This site on a TatD family hydrolase from Bacteroidia mixes two kinds of chemistry. Its loops present aromatic and aliphatic side chains among charged ones, beside a more polar patch of histidines, serines and arginine. A binder has to cover the nonpolar surfaces without stranding the polar groups between them. Nothing here is measured: the structures are predictions, and every statement about binding is inferred from them.

Target sequence: MKIIDTHSHIYSEEFDNDIEEVILRAKQAGVETILLPNIDVDSIGRLHNIAGKYTDYCIPMMGLHPTSVGEDWLSQLEIIKQQFSKRSYIAIGEIGLDLYWDKTYEKEQRQVFEEQLRWSIAYDLPVAIHSRDAILECVECIKNVGPEKLRGVFHSFGGSENELAEILGLENFLLGINGVVTFKNSTLSTVLKQVDLSKIIIETDSPYLAPVPYRGKRNESSYTIKVVEKLAEIFGLSLNEVGEITTENAIKLFGLKK

The binder is a 119-residue nanobody, starting from: QLQLVESGGGLVQPGGSLRLSCEASGFTLSLIYNYWYRQAPGKQRELVAFINVFGRTYYADSVKGRFTISRDNAKNTVYLQMNSLRPEDTAIYYCVTVEHHISIDDAYWGKGTPVTVSS

A model of the two together, with the target as the first chain:
Amino acid sequence: MKIIDTHSHIYSEEFDNDIEEVILRAKQAGVETILLPNIDVDSIGRLHNIAGKYTDYCIPMMGLHPTSVGEDWLSQLEIIKQQFSKRSYIAIGEIGLDLYWDKTYEKEQRQVFEEQLRWSIAYDLPVAIHSRDAILECVECIKNVGPEKLRGVFHSFGGSENELAEILGLENFLLGINGVVTFKNSTLSTVLKQVDLSKIIIETDSPYLAPVPYRGKRNESSYTIKVVEKLAEIFGLSLNEVGEITTENAIKLFGLKK
Amino acid sequence: QLQLVESGGGLVQPGGSLRLSCEASGFTLSLIYNYWYRQAPGKQRELVAFINVFGRTYYADSVKGRFTISRDNAKNTVYLQMNSLRPEDTAIYYCVTVEHHISIDDAYWGKGTPVTVSS
Repeated sequence: MKIIDTHSHIYSEEFDNDIEEVILRAKQAGVETILLPNIDVDSIGRLHNIAGKYTDYCIPMMGLHPTSVGEDWLSQLEIIKQQFSKRSYIAIGEIGLDLYWDKTYEKEQRQVFEEQLRWSIAYDLPVAIHSRDAILECVECIKNVGPEKLRGVFHSFGGSENELAEILGLENFLLGINGVVTFKNSTLSTVLKQVDLSKIIIETDSPYLAPVPYRGKRNESSYTIKVVEKLAEIFGLSLNEVGEITTENAIKLFGLKK
Repeated sequence: QLQLVESGGGLVQPGGSLRLSCEASGFTLSLIYNYWYRQAPGKQRELVAFINVFGRTYYADSVKGRFTISRDNAKNTVYLQMNSLRPEDTAIYYCVTVEHHISIDDAYWGKGTPVTVSS
């Protein structure tokens, strides 16, 4: 079974001591590609190091994460934009809005998000979107820029049926589903019954959000099988059908080679 | 079973300092959002500071420049260094954690540690 982990931060220091074993376990579990979204200027070095060490297996995205939008947002955005002239990336990410606790920089987050959406059009790259307490606000920003020229994924989707309908109305956007779908108190199983599996791609968000039965442990790409198992249960499909469909969705969105 | 144990509160004179600690078991603190909240008598709980999973910090306007949140991953502990304390900082201080991408309704709260700033 072929799996793509479409959103992972395995360049984080949580993996400094055993990254080789983590990659080996991922490959043994059938994970054929791991996509690496950037966070901010400070993470670029680690991102490039891991992508360079595991060439064609760990593939980087470039972007400025909304929680890193602060007083220095303009200087960070300039440095991050310059990265696109220095090398290739598979996507623009991780970008979006985070309005969960801190709305101090909401105006700046929207400005940064819409600028990076314009990069998606200019460079012809999909976007990987972070939305925390902000799905509808992200949809608004996408509509402001022009949804017909954009494509991407709402990473770590955990929204309501209404929020799902708004995302699907954009037409060119997929849902990123990680270990949260396995959590005991999650209502995501019910919401996902409203959607065709053709709109879903699989991710981990490593090192975060380890699926059941690994709750409380560091997440890793080899645990994607638990996400596949849960999706198979929700959709009444085989593991192979879920793996094949979601992998094809990711290949198509990100322009990956088979 | 996540447990959060706060310590370091107490009585301090205006202008003094305290360092609050929150030790976690059951989860790795660097993998979750770490918050300090406080609640003064008769007031609503308010966010004081947080550190996200990427190490970015936030401070309420009332404490900016005086308080510093930090994390020691080896001890699985988050700290709040409180300097230049004022009587209005008197409150019970709570350590709070929320998993990345998870609602505050599923947050884990410590029992709190009282801080009193008075002469």

Numbering runs sequentially along each chain, with no antibody scheme. All edits are to the nanobody, and each mutant is built on and compared with the running best.

## Mutant 1: F50Y and F54V

With F50Y and F54V together in CDR2, predicted affinity falls. In the starting design, F50 lies against target W101 and D102, and F54 against target I39, H65 and Y208. The mutant has no reliable pose, so the cost could lie in the added hydroxyl, the lost ring or both.

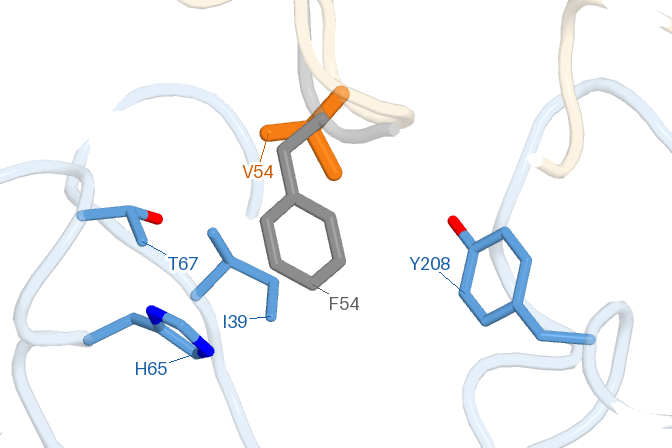
F54V, overlaid on the earlier pose, with the old side chain gray, the new one orange and target I39, H65, T67 and Y208 blue. Only one of the repeated predictions is pictured each time, with dashes for its possible hydrogen bonds; some don't hold up in repeat predictions, and the text doesn't count them.

## Mutant 2: F54N

F54N alone scores below the starting design. Again the complex cannot be placed with confidence, but a small polar amide is probably a poor substitute for a ring spanning target I39, H65 and Y208.

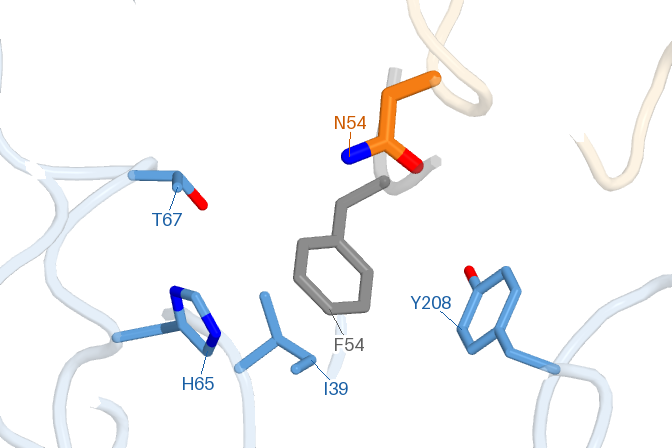
F54N with target I39, H65, T67 and Y208.

## Mutant 3: I104L

I104L in CDR3 leaves predicted affinity about level and is not kept. The isoleucine touches target Y100 and W101 and makes a backbone hydrogen bond to the former, whereas leucine holds no consistent contact. Binder H101 also stops packing against target H155. The contacts do not explain why these losses cost so little.

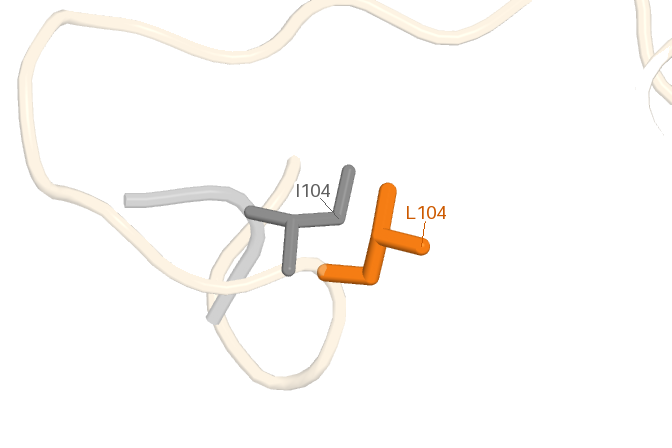
I104L, with the old binder overlaid on the new pose and no target residue near enough to draw.

## Mutant 4: R56K

R56K in CDR2 is computed to be roughly neutral, so the starting design stands. Arginine forms a salt bridge with target D40 and rests on S68, while lysine only grazes target T67 and S68. That salt bridge seems to contribute little, as is common for ion pairs open to solvent.

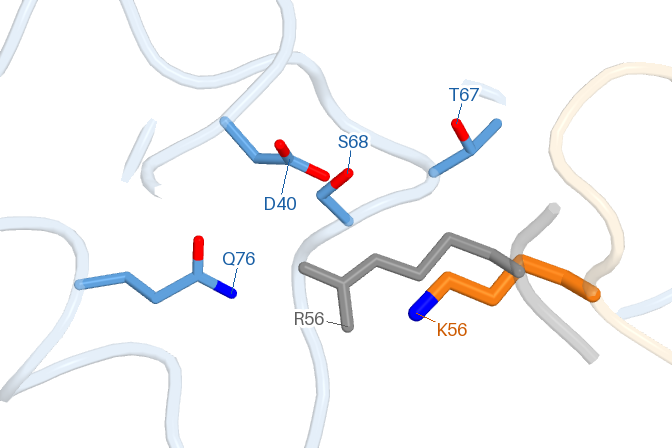
R56K with target D40, T67, S68 and Q76.

## Mutant 5: L31V

Predicted affinity rises with L31V in CDR1, making this the running best. Valine keeps leucine's contacts with target E14, P207 and Y208, though not, in this model, R218. Nearby, binder T28 gains a backbone-to-backbone hydrogen bond with target G216 as binder F27 leaves it, and binder Y33 and Y35 engage target Y100. The shorter side chain may let the whole loop settle more comfortably.

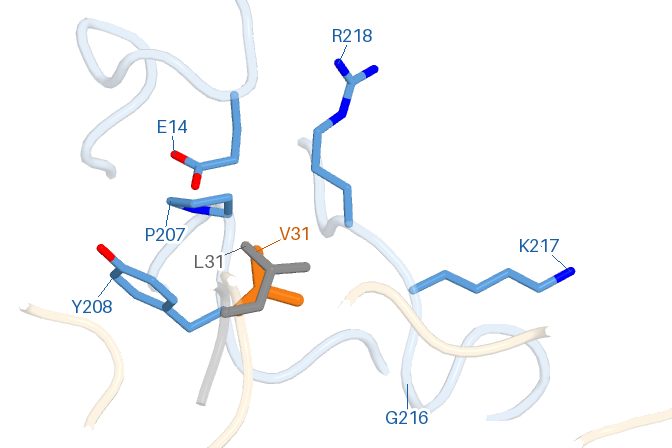
L31V with target E14, P207, Y208 and G216 to R218.

## Mutant 6: V31I

V31I is computed to be unfavorable, and valine stays. Isoleucine touches the same target residues, E14, P207 and Y208, but binder Y33 and Y35 leave target Y100 for their earlier partners, R132 and W101. One extra carbon appears enough to undo that part of the rearrangement, suggesting that size matters more here than beta branching.

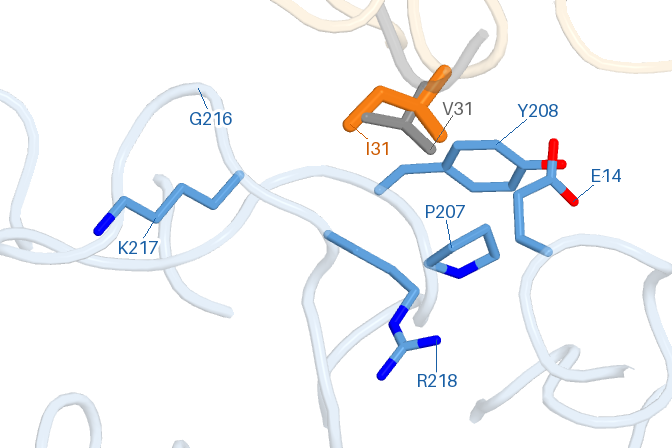
V31I with target E14, P207, Y208 and G216 to R218.

## Mutant 7: S30T and Y58E

Pairing S30T in CDR1 with Y58E in CDR2 makes predicted affinity fall sharply. In the running best, S30 hydrogen-bonds to target E14, and Y58 lies against target W101 and D102. Swapping that ring for a carboxylate beside an aspartate could be repulsive, but with two edits and no trustworthy pose, the cause stays open.

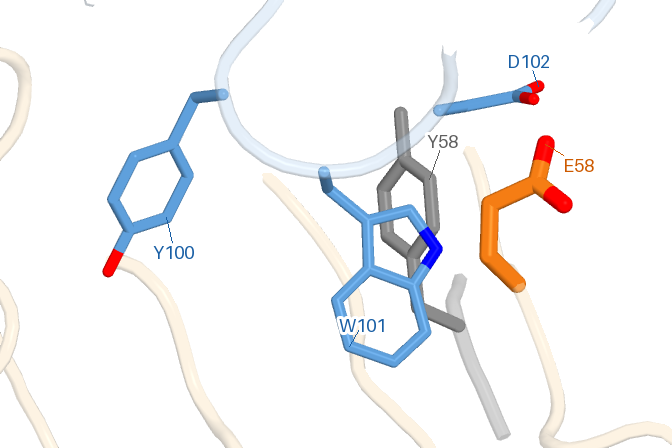
Y58E with target Y100, W101 and D102.

## Mutant 8: I32L

I32L in CDR1 scores above the running best and is carried forward with V31. Isoleucine has no persistent partner on the target, whereas leucine reaches target G216. Moving the branch one carbon outward plausibly suits the backbone surface that a glycine leaves exposed.

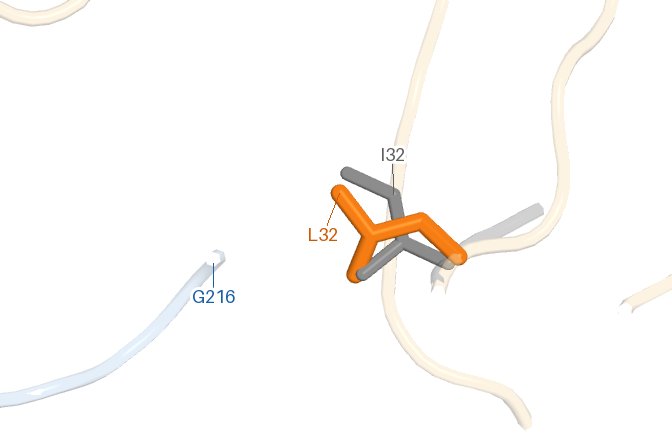
I32L with target G216.

## Mutant 9: H100M

H100M in CDR3 scores about even with the running best and is set aside. Histidine's contact with target L209 gives way to methionine's with target Y208. Binder H101 gains a hydrogen bond to target R132, while binder Y35 and F50 let go of target Y100, so gains and losses may cancel.

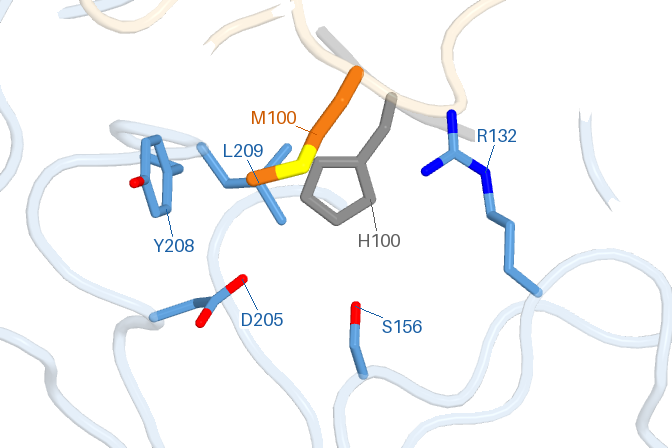
H100M with target R132, S156, D205, Y208 and L209.

## Mutant 10: S30Q and Y35R

The CDR1 pair S30Q and Y35R is computed to be strongly unfavorable. Glutamine preserves serine's hydrogen bond to target E14 and packs against it, while binder V31 loses that contact. Arginine only brushes target Y100, where tyrosine made a hydrogen bond. Crowding at position 30 or a poorly paired charge at 35 could be responsible, and a new salt bridge from binder D106 to target R215 does not compensate.

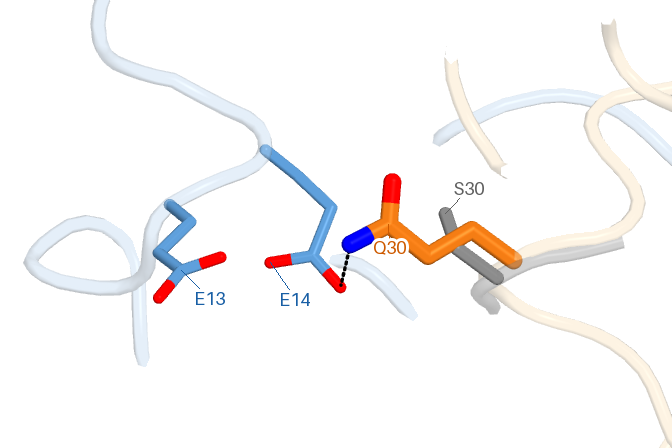
S30Q with target E13 and E14.

## Mutant 11: V53T

Predicted affinity holds steady with V53T in CDR2, and valine is retained. Both side chains sit against target Y208. They are nearly the same shape, which probably explains why a hydroxyl can stand in for a methyl.

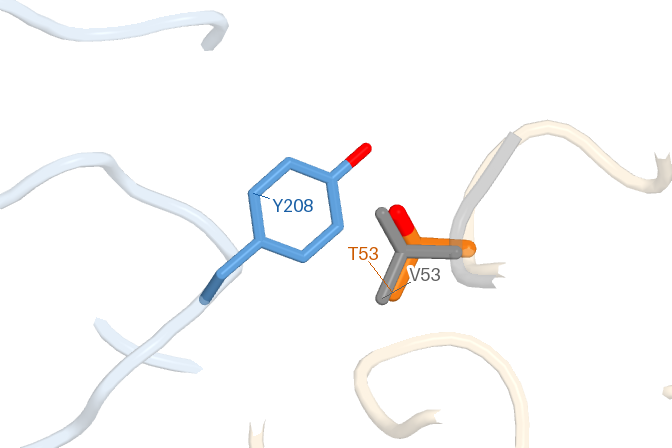
V53T with target Y208.

## Mutant 12: V31Y

V31Y scores far below the running best. Tyrosine still meets target E14 and P207, but trades Y208 for K217 and R218. Binder S30 loses its hydrogen bond to target E14, and binder T28 its contact with target K217. The ring seems to displace its neighbors, consistent with leucine and isoleucine also trailing valine.

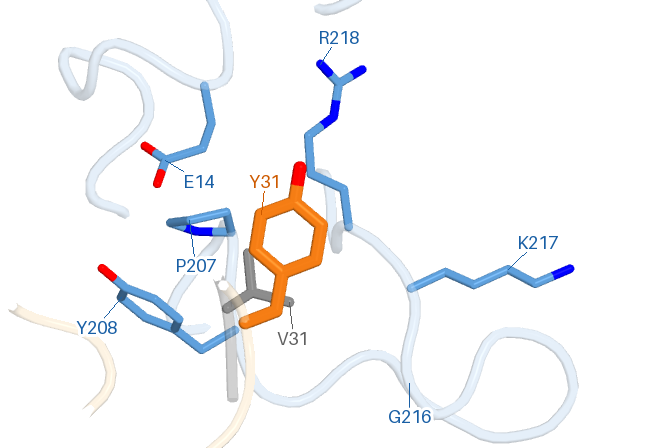
V31Y with target E14, P207, Y208 and G216 to R218.

## Mutant 13: R56K and H101F

Combining R56K in CDR2 with H101F in CDR3 is computed to be favorable, and both edits join the running best. Lysine keeps the hydrogen bond that arginine now makes to the backbone of target T67, though not its packing there. Histidine at this stage touches only target R132, while phenylalanine spreads across H130, R132, S156 and L209.

That broader packing is a plausible explanation, since a phenyl ring suits histidine, arginine and leucine neighbors without burying polar atoms of its own. R56K was also neutral on the starting design, but H101F is never tested alone, so the gain belongs to the pair.

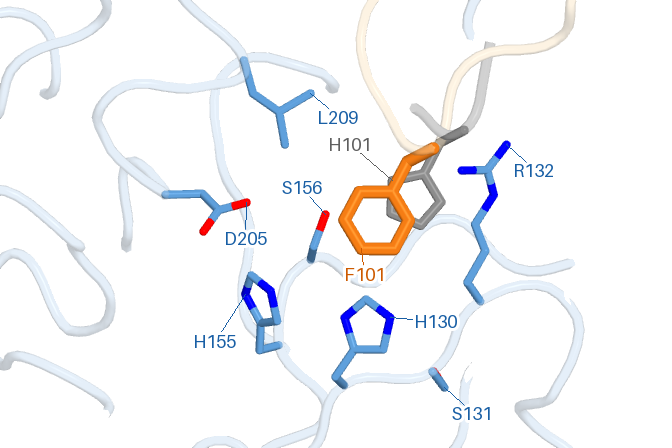
H101F with target H130, R132, H155, S156, D205 and L209.

## Mutant 14: Y35D

Y35D in CDR1 makes little difference to predicted affinity and is not adopted. Aspartate gives up tyrosine's hydrogen bond to target Y100 and finds no lasting partner, while binder F101 picks up target H155. The hydrogen bond therefore looks dispensable, and its loss alone is unlikely to explain mutant 10.

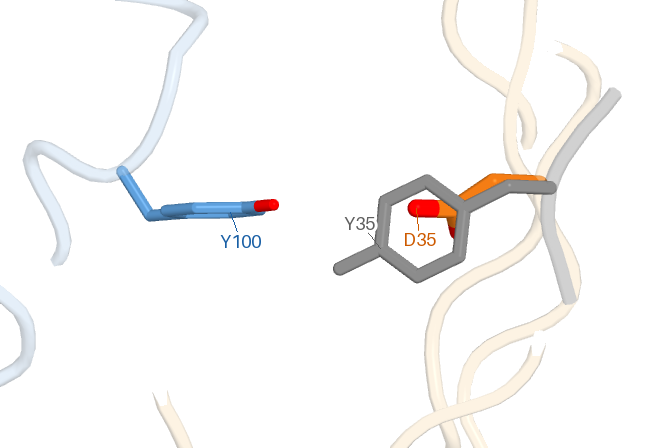
Y35D with target Y100.

## Mutant 15: N52F and V53W

Predicted affinity falls when N52F and V53W are made together in CDR2. Asparagine only skims target T67, whereas phenylalanine reaches target W101, and tryptophan adds target I39 to valine's contact with Y208. However, binder F54 loses target H65 and Y208, and binder F50 loses target Y100. The new rings probably crowd out better-placed ones.

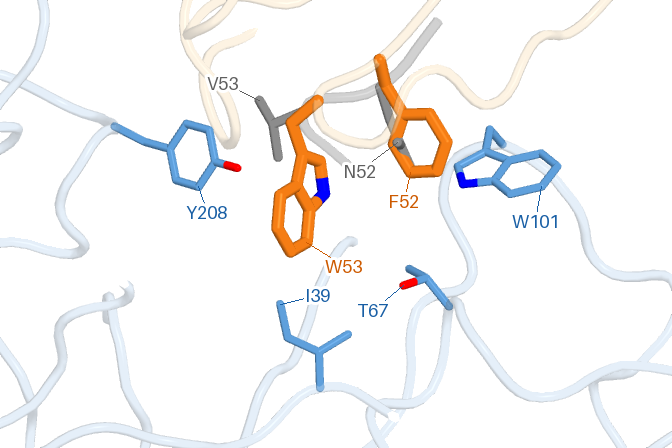
V53W and N52F with target I39, T67, W101 and Y208.

## The overall best and what the target favors

The best of the series is mutant 13, carrying L31V, I32L, R56K and H101F. Its predicted affinity is far above the starting design's, and its interface is modelled with confidence.

Final sequence: QLQLVESGGGLVQPGGSLRLSCEASGFTLSVLYNYWYRQAPGKQRELVAFINVFGKTYYADSVKGRFTISRDNAKNTVYLQMNSLRPEDTAIYYCVTVEHFISIDDAYWGKGTPVTVSS

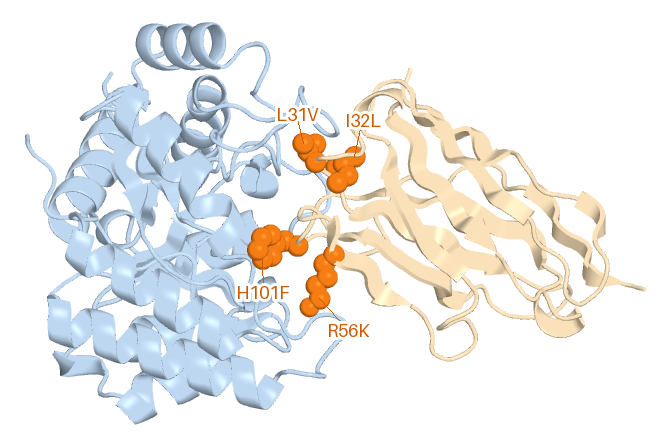
The final complex, with the target pale blue, the binder pale orange and the side chains changed by L31V, I32L, R56K and H101F as orange spheres.

In CDR1, the predictions favor a compact fit: valine at 31 against target E14, P207 and Y208, leucine at 32 against target G216, and serine retained at 30 to bond with E14. In CDR2, they favor phenylalanine at 54 across target I39, H65 and Y208. Binder F50 and Y58 keep aromatic faces on target W101, though the evidence for them comes from paired edits. In CDR3, the best model places phenylalanine at 101 among target H130, R132, S156 and L209, supported by two untested binder residues, E99 pairing with target R215 and I102 covering target V180 and F183.

Binder positions 35, 53, 56, 100 and 104 each tolerate the single edit tried there. The predictions disfavor side chains larger than valine at 31, loss of the ring at 54 and bulky aromatics at 52 and 53 together. They also argue against glutamate at 58 or arginine at 35, at least alongside an edit at 30.